The target was a bacterial DUF6985 domain-containing protein, and the binder was a nanobody (VHH). The site consisted of a hydrophobic patch, formed by strands, a helix and the end of the chain, and bordered by loops that offered backbone groups and charged side chains.

Target sequence: MIDPILGEIVFSSSVGWAGVYSYPFLGKDVTVPMELGGDEGEPVDPIQREAVRLYTEHKIDLSNQADDAIFAYYNERLPELRAQFGDSADTLMPVLADKSSLAQLVTPTAFFVREPVVSDDRVIGLLSNCTWDPSHGLAVKLVNEKIVEVGPQDIVL

Starting nanobody: EVQLVESGGGLVQPGGSLRLSCAASGFSFRMFYMSWVRQAPGKGLEWIGRIRLKGSTDYNPSLKSLVTISRDNSKNTLYLQMNSLRAEDTATYYCARENLFFSGPQGAFDIWGQGTTVTVSS

Here is the predicted structure of the unmutated complex.
Amino acid sequence: MIDPILGEIVFSSSVGWAGVYSYPFLGKDVTVPMELGGDEGEPVDPIQREAVRLYTEHKIDLSNQADDAIFAYYNERLPELRAQFGDSADTLMPVLADKSSLAQLVTPTAFFVREPVVSDDRVIGLLSNCTWDPSHGLAVKLVNEKIVEVGPQDIVL
Amino acid sequence: EVQLVESGGGLVQPGGSLRLSCAASGFSFRMFYMSWVRQAPGKGLEWIGRIRLKGSTDYNPSLKSLVTISRDNSKNTLYLQMNSLRAEDTATYYCARENLFFSGPQGAFDIWGQGTTVTVSS
């Protein structure tokens, strides 16, 4: 179906409602799956639609803040994790001169829009793979258009 | 620690009914789709069905008339009701947590229970 805010969305039994979303990551537009969930034959929840609408209205600013948050998170964890990686540290977590170099380590994979099962908050997760944690990945969690946490992907739940 | 623990298996006569339980701990159960999967002796895995966050279900068409999946989010428990059981329903029954992050490195099911065995025999 086509939604004026969400664009073309398709339901499948394994993933629920899904579409695509484009946003700037480190100065370049990326296009990823938009993951909405939900039930067949039911519309996407109005809270989820509003979350996407508001992100889109502030896309450049929120996406730039997310890039900054990832860079801060990376540098905060850098000394401890490099020590743990030992000989692999220069591959998995190099010391970076600037945030644009994160593009070599972080690959956006999804725009997650949480169903409002727990609360009425608008929750967006910018999901990525990252070299230093391939099992748990990386997410930037936004709640009501504020970045509140960076961490493994399950923080968005 | 993230865990799924099945219970309620055992011996049942043909035509009988059985309800299996899956106790979840260590994660936000209500935020995940959950599935039941079974494996008959010497056979591959057979998906039974799933239940979504608000309780809607999908079933394997070949099993749809035999099974009902439900959840109780207040008890962190997933259920499988089976009716009119036959010898071919003899299997180990697993609950599994579905991976919500479809683009991640994990497969479709990222956490599994150890299983509970159902034997349908006279």

All structures and binding effects described here were computed, not measured. Residues are numbered sequentially along each chain, rather than by an antibody scheme.

At the outset, Phe101 in the nanobody's CDR3 loop lay against the target's Phe112, Leu127, Gln153, Val156 and Leu157. CDR1 met the target's Arg114, Val117, Val118 and Leu157, while CDR2 made hydrogen bonds to its Ser13 backbone and Asp39. Each design was compared with its parent, the best design up to that point.

## Design 1: Positions 31 and 32

Mutating Met31 and Phe32, both in CDR1, to Tyr was predicted to strengthen binding. Tyr31 kept methionine's contacts with the target's Arg114 and Val117, reached Val118 and Leu157, and hydrogen-bonded to the Val118 backbone. Tyr32 rested on the target's Leu157, as phenylalanine had. The contacts pointed to position 31, although neither mutation was tested alone. Both were carried forward.

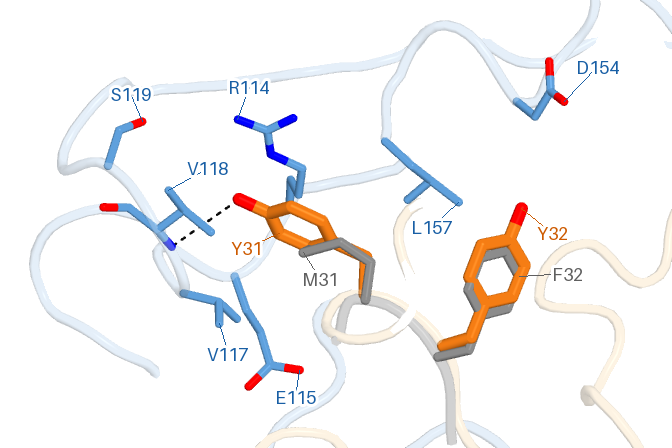
Met31 to Tyr and Phe32 to Tyr beside the target's Arg114, Val118 and Leu157, with old side chains gray, new ones orange and target residues blue. These views use one predicted model apiece and draw its polar contacts as dashes; a bond that most other predictions lack is treated as absent in the text.

## Design 2: Positions 32 and 50

Tyr32 to Arg in CDR1, with Arg50 to Ala in CDR2, ranked far lower. In the parent, these residues touched the target's Leu157 and Ser14, respectively. The variant could not be placed reliably, so its contacts were unknown. A charge beside hydrophobic leucine, the loss of a CDR2 contact, or both may have been responsible.

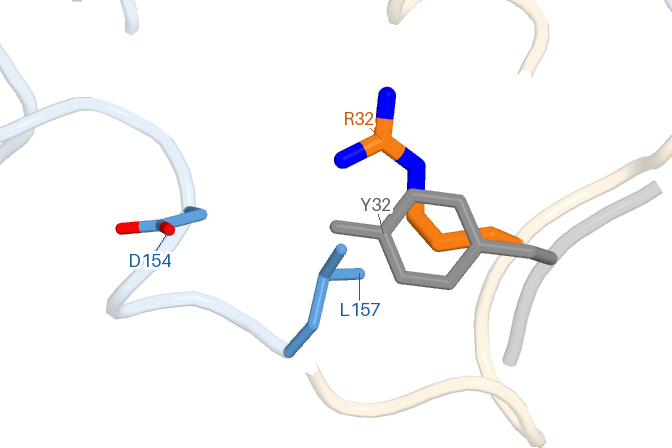
Tyr32 to Arg near the target's Asp154 and Leu157.

## Design 3: Positions 54, 58 and 100

Lys54 to His, Asp58 to Gln and Leu100 to Trp together came out far behind in the prediction. The two CDR2 residues had only grazed the target, whereas Leu100 in CDR3 had packed against its Leu157. Crowding by the bulky tryptophan was plausible, but no dependable pose emerged to confirm it.

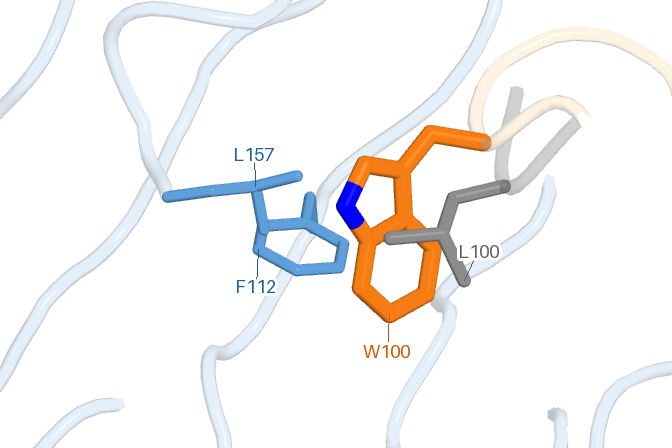
Leu100 to Trp near the target's Phe112 and Leu157, with the variant laid onto the parent's pose.

## Design 4: Position 100

The single mutation Leu100 to Pro ranked higher and was retained. Proline still touched the target's Leu157, while Tyr31 lost its hydrogen bond to the target's Val118 backbone, so the contacts did not explain the gain. Because proline restricts backbone rotation, it may have steadied CDR3 next to Phe101.

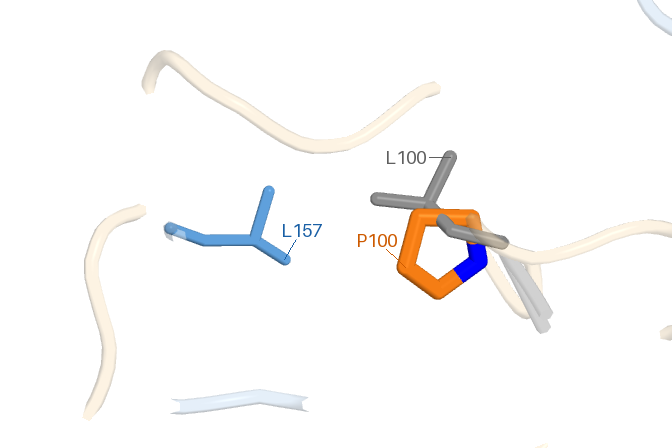
Leu100 to Pro beside the target's Leu157.

## Design 5: Positions 30, 103 and 105

Arg30 to Val in CDR1, with Ser103 to Asn and Pro105 to Asn in CDR3, was predicted to boost binding. Val30 kept contact with the target's Val118 but not Val117. Asn103 gave up serine's hydrogen bonds to the target's Glu35, which bonded instead to the backbone of the nanobody's Phe102. Asn105 lost proline's packing against the target's Ser135 and His136. These changes, mostly losses, left the improvement unexplained. All three mutations entered the parent.

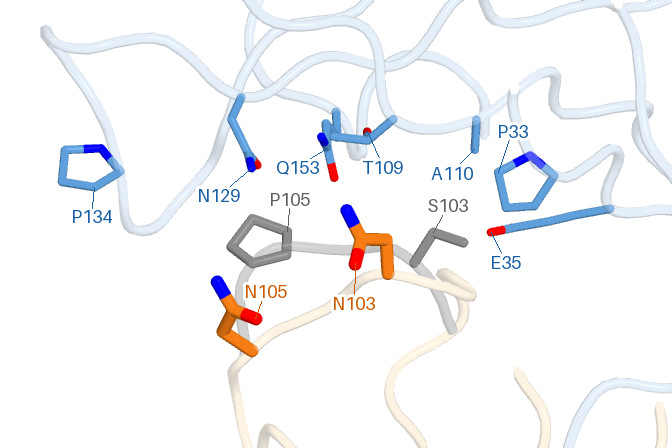
Ser103 to Asn and Pro105 to Asn, with the target's Glu35, Asn129 and Pro134.

## Design 6: Positions 58 and 107

Asp58 to Glu and Gly107 to Pro left the ranking about the same. The longer glutamate formed a hydrogen bond to the target's Ser13, which aspartate had only brushed, while position 107 in CDR3 made no lasting contact either way. The extra bond brought no evident net benefit, and the parent was kept.

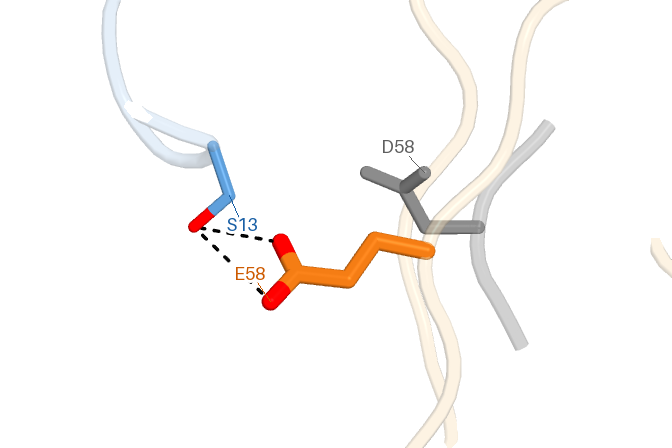
Asp58 to Glu beside the target's Ser13.

## Design 7: Positions 99, 106 and 107

With Asn99 to Thr, Gln106 to Arg and Gly107 to Pro, all in CDR3, the design came out ahead in the prediction and became the parent. None of the old residues had engaged the target consistently, nor did Thr99 or Pro107. Arg106, however, lay along the target's Ser135 and His136 and formed a salt bridge with Asp154, making it the likeliest contributor.

Elsewhere, Asn105 gained a hydrogen bond to the target's Pro134 backbone. The gains apparently outweighed lost packing by the nanobody's Phe102 and the approach of its Asp110 to the target's similarly charged Asp154.

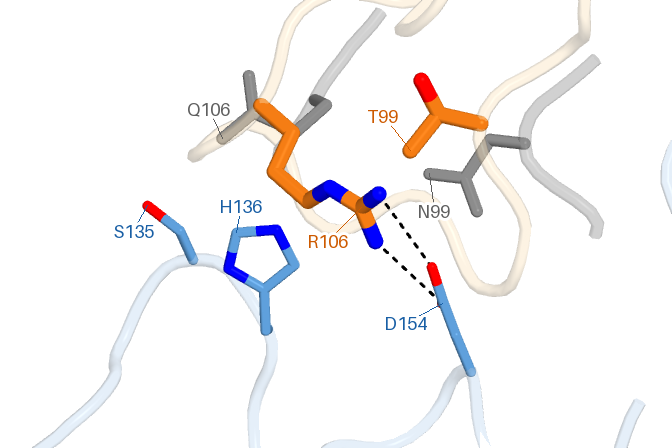
Gln106 to Arg and Asn99 to Thr, with the target's Ser135, His136 and Asp154.

## Design 8: Positions 54, 58 and 101

Lys54 to Gly, Asp58 to Ser and Phe101 to Ser were together predicted to weaken binding. Ser101 hydrogen-bonded to the target's Glu35 instead of covering the hydrophobic patch, and Gly54 lost lysine's salt bridge to the target's Asp45. The nanobody shifted, gaining hydrogen bonds through Tyr33 but losing the Arg106 salt bridge. The new polar contacts seemed a poor exchange for an aromatic ring and two ion pairs.

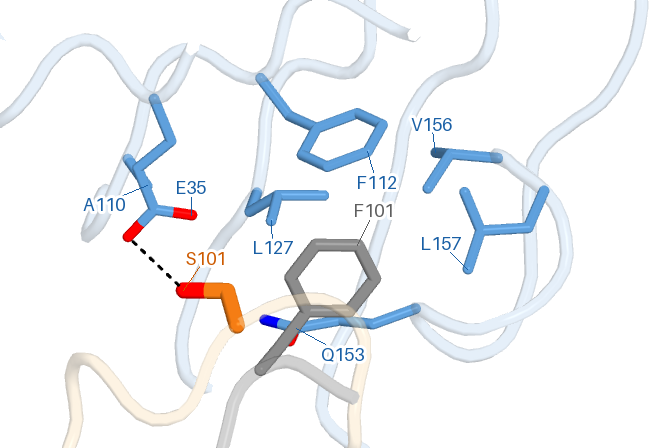
Phe101 to Ser among the target's Glu35, Phe112, Leu127 and Val156.

## Design 9: Positions 28, 100 and 108

Ser28 to Ala, Pro100 to Thr and Ala108 to Pro ranked about level with the parent and were not adopted. As before, position 28 skimmed the target's Leu157, position 100 packed against it, and position 108 had no regular partner. A compact residue other than proline therefore seemed acceptable at 100, at least in this combination.

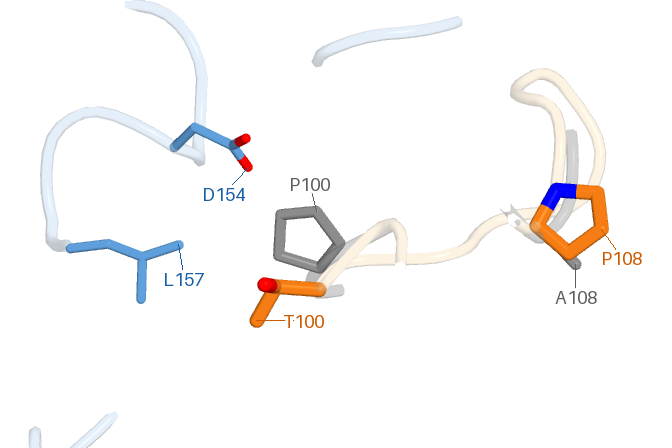
Pro100 to Thr and Ala108 to Pro, with the target's Asp154 and Leu157.

## Design 10: Positions 30, 31 and 105

Val30 to Tyr, combined with the reversions Tyr31 to Met and Asn105 to Pro, was predicted to diminish binding greatly. Tyr30 added contact with the target's Val117, but Met31 neither hydrogen-bonded to its Arg114 nor reached Val118. Pro105, which cannot donate hydrogen bonds, lost those to the target's Pro134 and Ser135. The nanobody's Arg50 hydrogen bond and Arg106 salt bridge also disappeared, so the losses spanned all three CDRs.

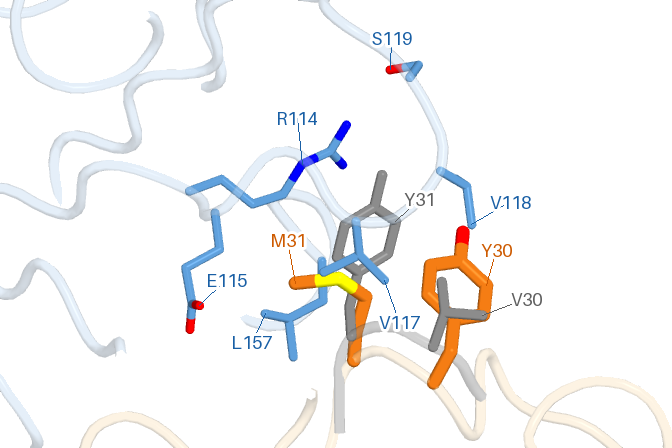
Tyr31 to Met and Val30 to Tyr near the target's Arg114, Val117 and Val118.

## Design 11: Positions 28, 31 and 58

A design carrying Ser28 to Ile, Tyr31 to Leu and Asp58 to Thr ranked lower. Leu31 touched the same target residues as tyrosine but lacked its hydrogen bond to the target's Arg114. Thr58 settled against the target's Ser13, while the nanobody's Lys54 salt bridge and one Asn105 hydrogen bond were lost. Packing alone may have been insufficient at 31, though the other mutations clouded the comparison.

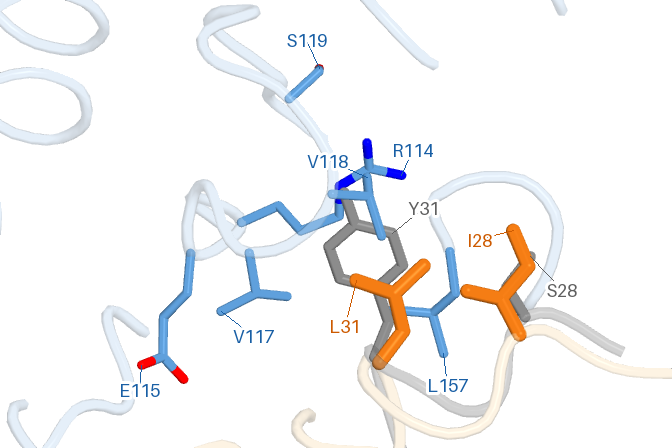
Tyr31 to Leu and Ser28 to Ile, with the target's Arg114, Val118 and Leu157.

## Design 12: Positions 58 and 106

Asp58 to Ala with Arg106 to Gly came out behind in the prediction. Position 58 surrendered only a marginal contact, but Gly106 lost the salt bridge to the target's Asp154 and the packing along its Ser135 and His136. The nanobody's Lys54 and Asn105 each lost a polar interaction too. Removing arginine was probably the larger cost.

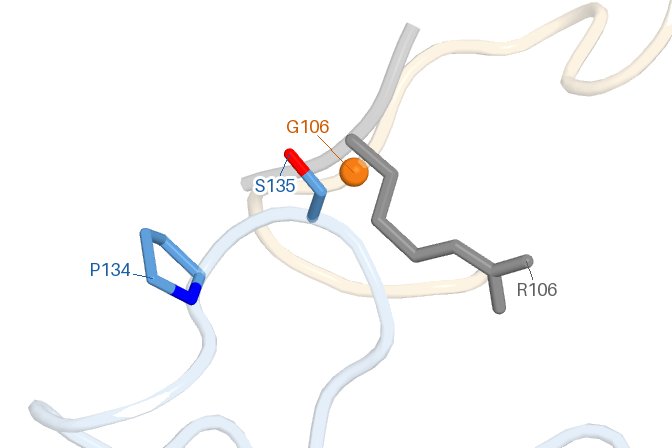
Arg106 to Gly near the target's Pro134 and Ser135, with the parent laid onto the new pose.

## Design 13: Position 106

On its own, Arg106 to Lys was predicted to weaken binding. Lysine touched the target's Ser135 but no longer engaged His136 or Asp154, and Asn105 lost its bond to the target's Pro134. Positive charge was thus not enough. Arginine's longer reach and flat guanidinium group probably allowed it to pack and form the ion pair simultaneously.

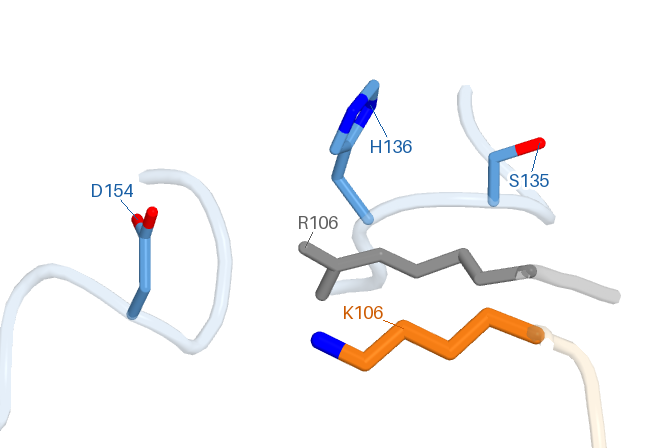
Arg106 to Lys beside the target's Ser135, His136 and Asp154.

## Design 14: Positions 31, 100 and 106

Tyr31 to Asp, Pro100 to Leu and Arg106 to Tyr together ranked far lower. No trustworthy pose was obtained, leaving only the parent's contacts as a guide. Aspartate would put a charge near the target's Val117, Val118 and Leu157, tyrosine could not form a salt bridge with its Asp154, and leucine reversed an earlier gain.

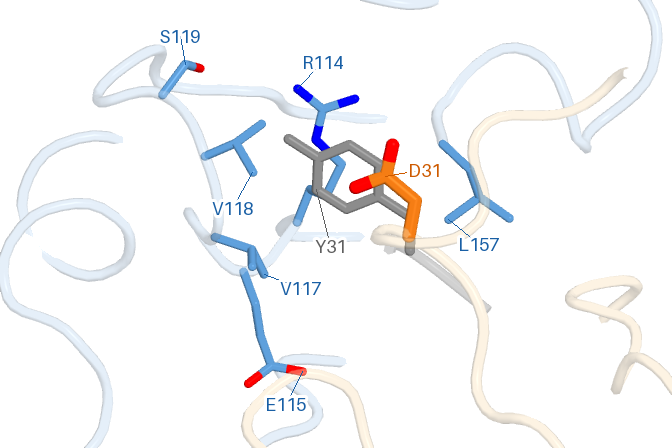
Tyr31 to Asp near the target's Arg114, Val117, Val118 and Leu157.

## Design 15: Positions 101, 105 and 106

Phe101 to Val, Asn105 to Gln and Arg106 to His put the design far behind in the prediction. Val101 left the hydrophobic patch for the target's Val15, and neither Gln105 nor His106 held a stable contact. The nanobody's Phe102 moved onto the target's Phe112, Leu127 and Gln153, suggesting that the patch favored an aromatic ring, but this did not rescue the design.

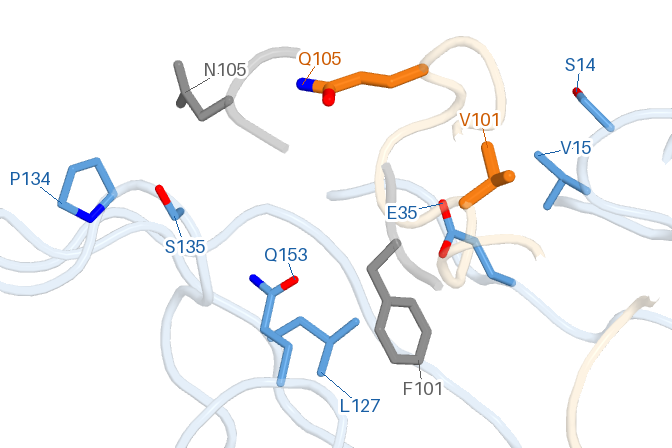
Phe101 to Val and Asn105 to Gln, with the target's Val15, Leu127 and Pro134.

## The preferred interface

Design 7 was the best overall, ranking far higher than the starting nanobody, with a confidently predicted interface. It carried Val30, Tyr31, Tyr32, Thr99, Pro100, Asn103, Asn105, Arg106 and Pro107.

Final sequence: EVQLVESGGGLVQPGGSLRLSCAASGFSFVYYYMSWVRQAPGKGLEWIGRIRLKGSTDYNPSLKSLVTISRDNSKNTLYLQMNSLRAEDTATYYCARETPFFNGNRPAFDIWGQGTTVTVSS

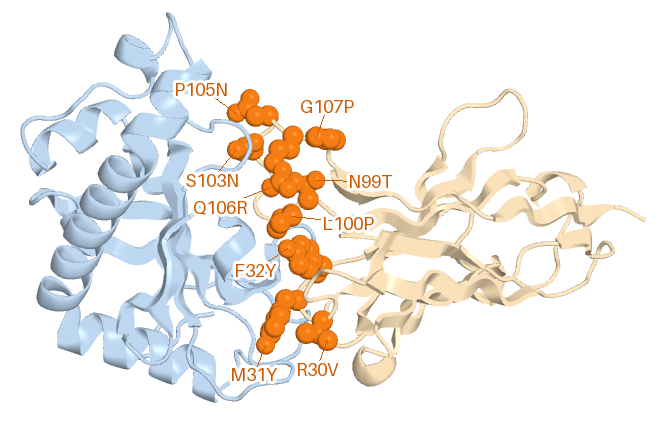
The final complex, with the target pale blue, the nanobody pale orange and side chains that differ from the start as orange spheres.

The predictions favored a binder with aromatic packing at its center. Phe101 covered the target's hydrophobic patch, while Tyr31 combined packing with a hydrogen bond to the target's Arg114. Tyr32 and a compact residue at 100, where proline outranked leucine, rested against the target's Leu157.

Around this center, the predictions favored arginine at 106 to reach the target's Asp154, and asparagines at 103 and 105 that bonded to its Pro134 backbone. In CDR2, Arg50 and Arg52 bonded to the target's Ser13 backbone, Leu53 packed against its Glu115 and Val117, Lys54 paired with its Asp45, and Ser56 bonded to its Asp39.

The clearest substitution to avoid was lysine at 106, which ranked lower on its own. Small residues at 101, replacements for Tyr31, arginine at 32, tryptophan at 100 and removal of the charges at 50 or 54 were also disfavored in the predictions, although each was tested only alongside other mutations.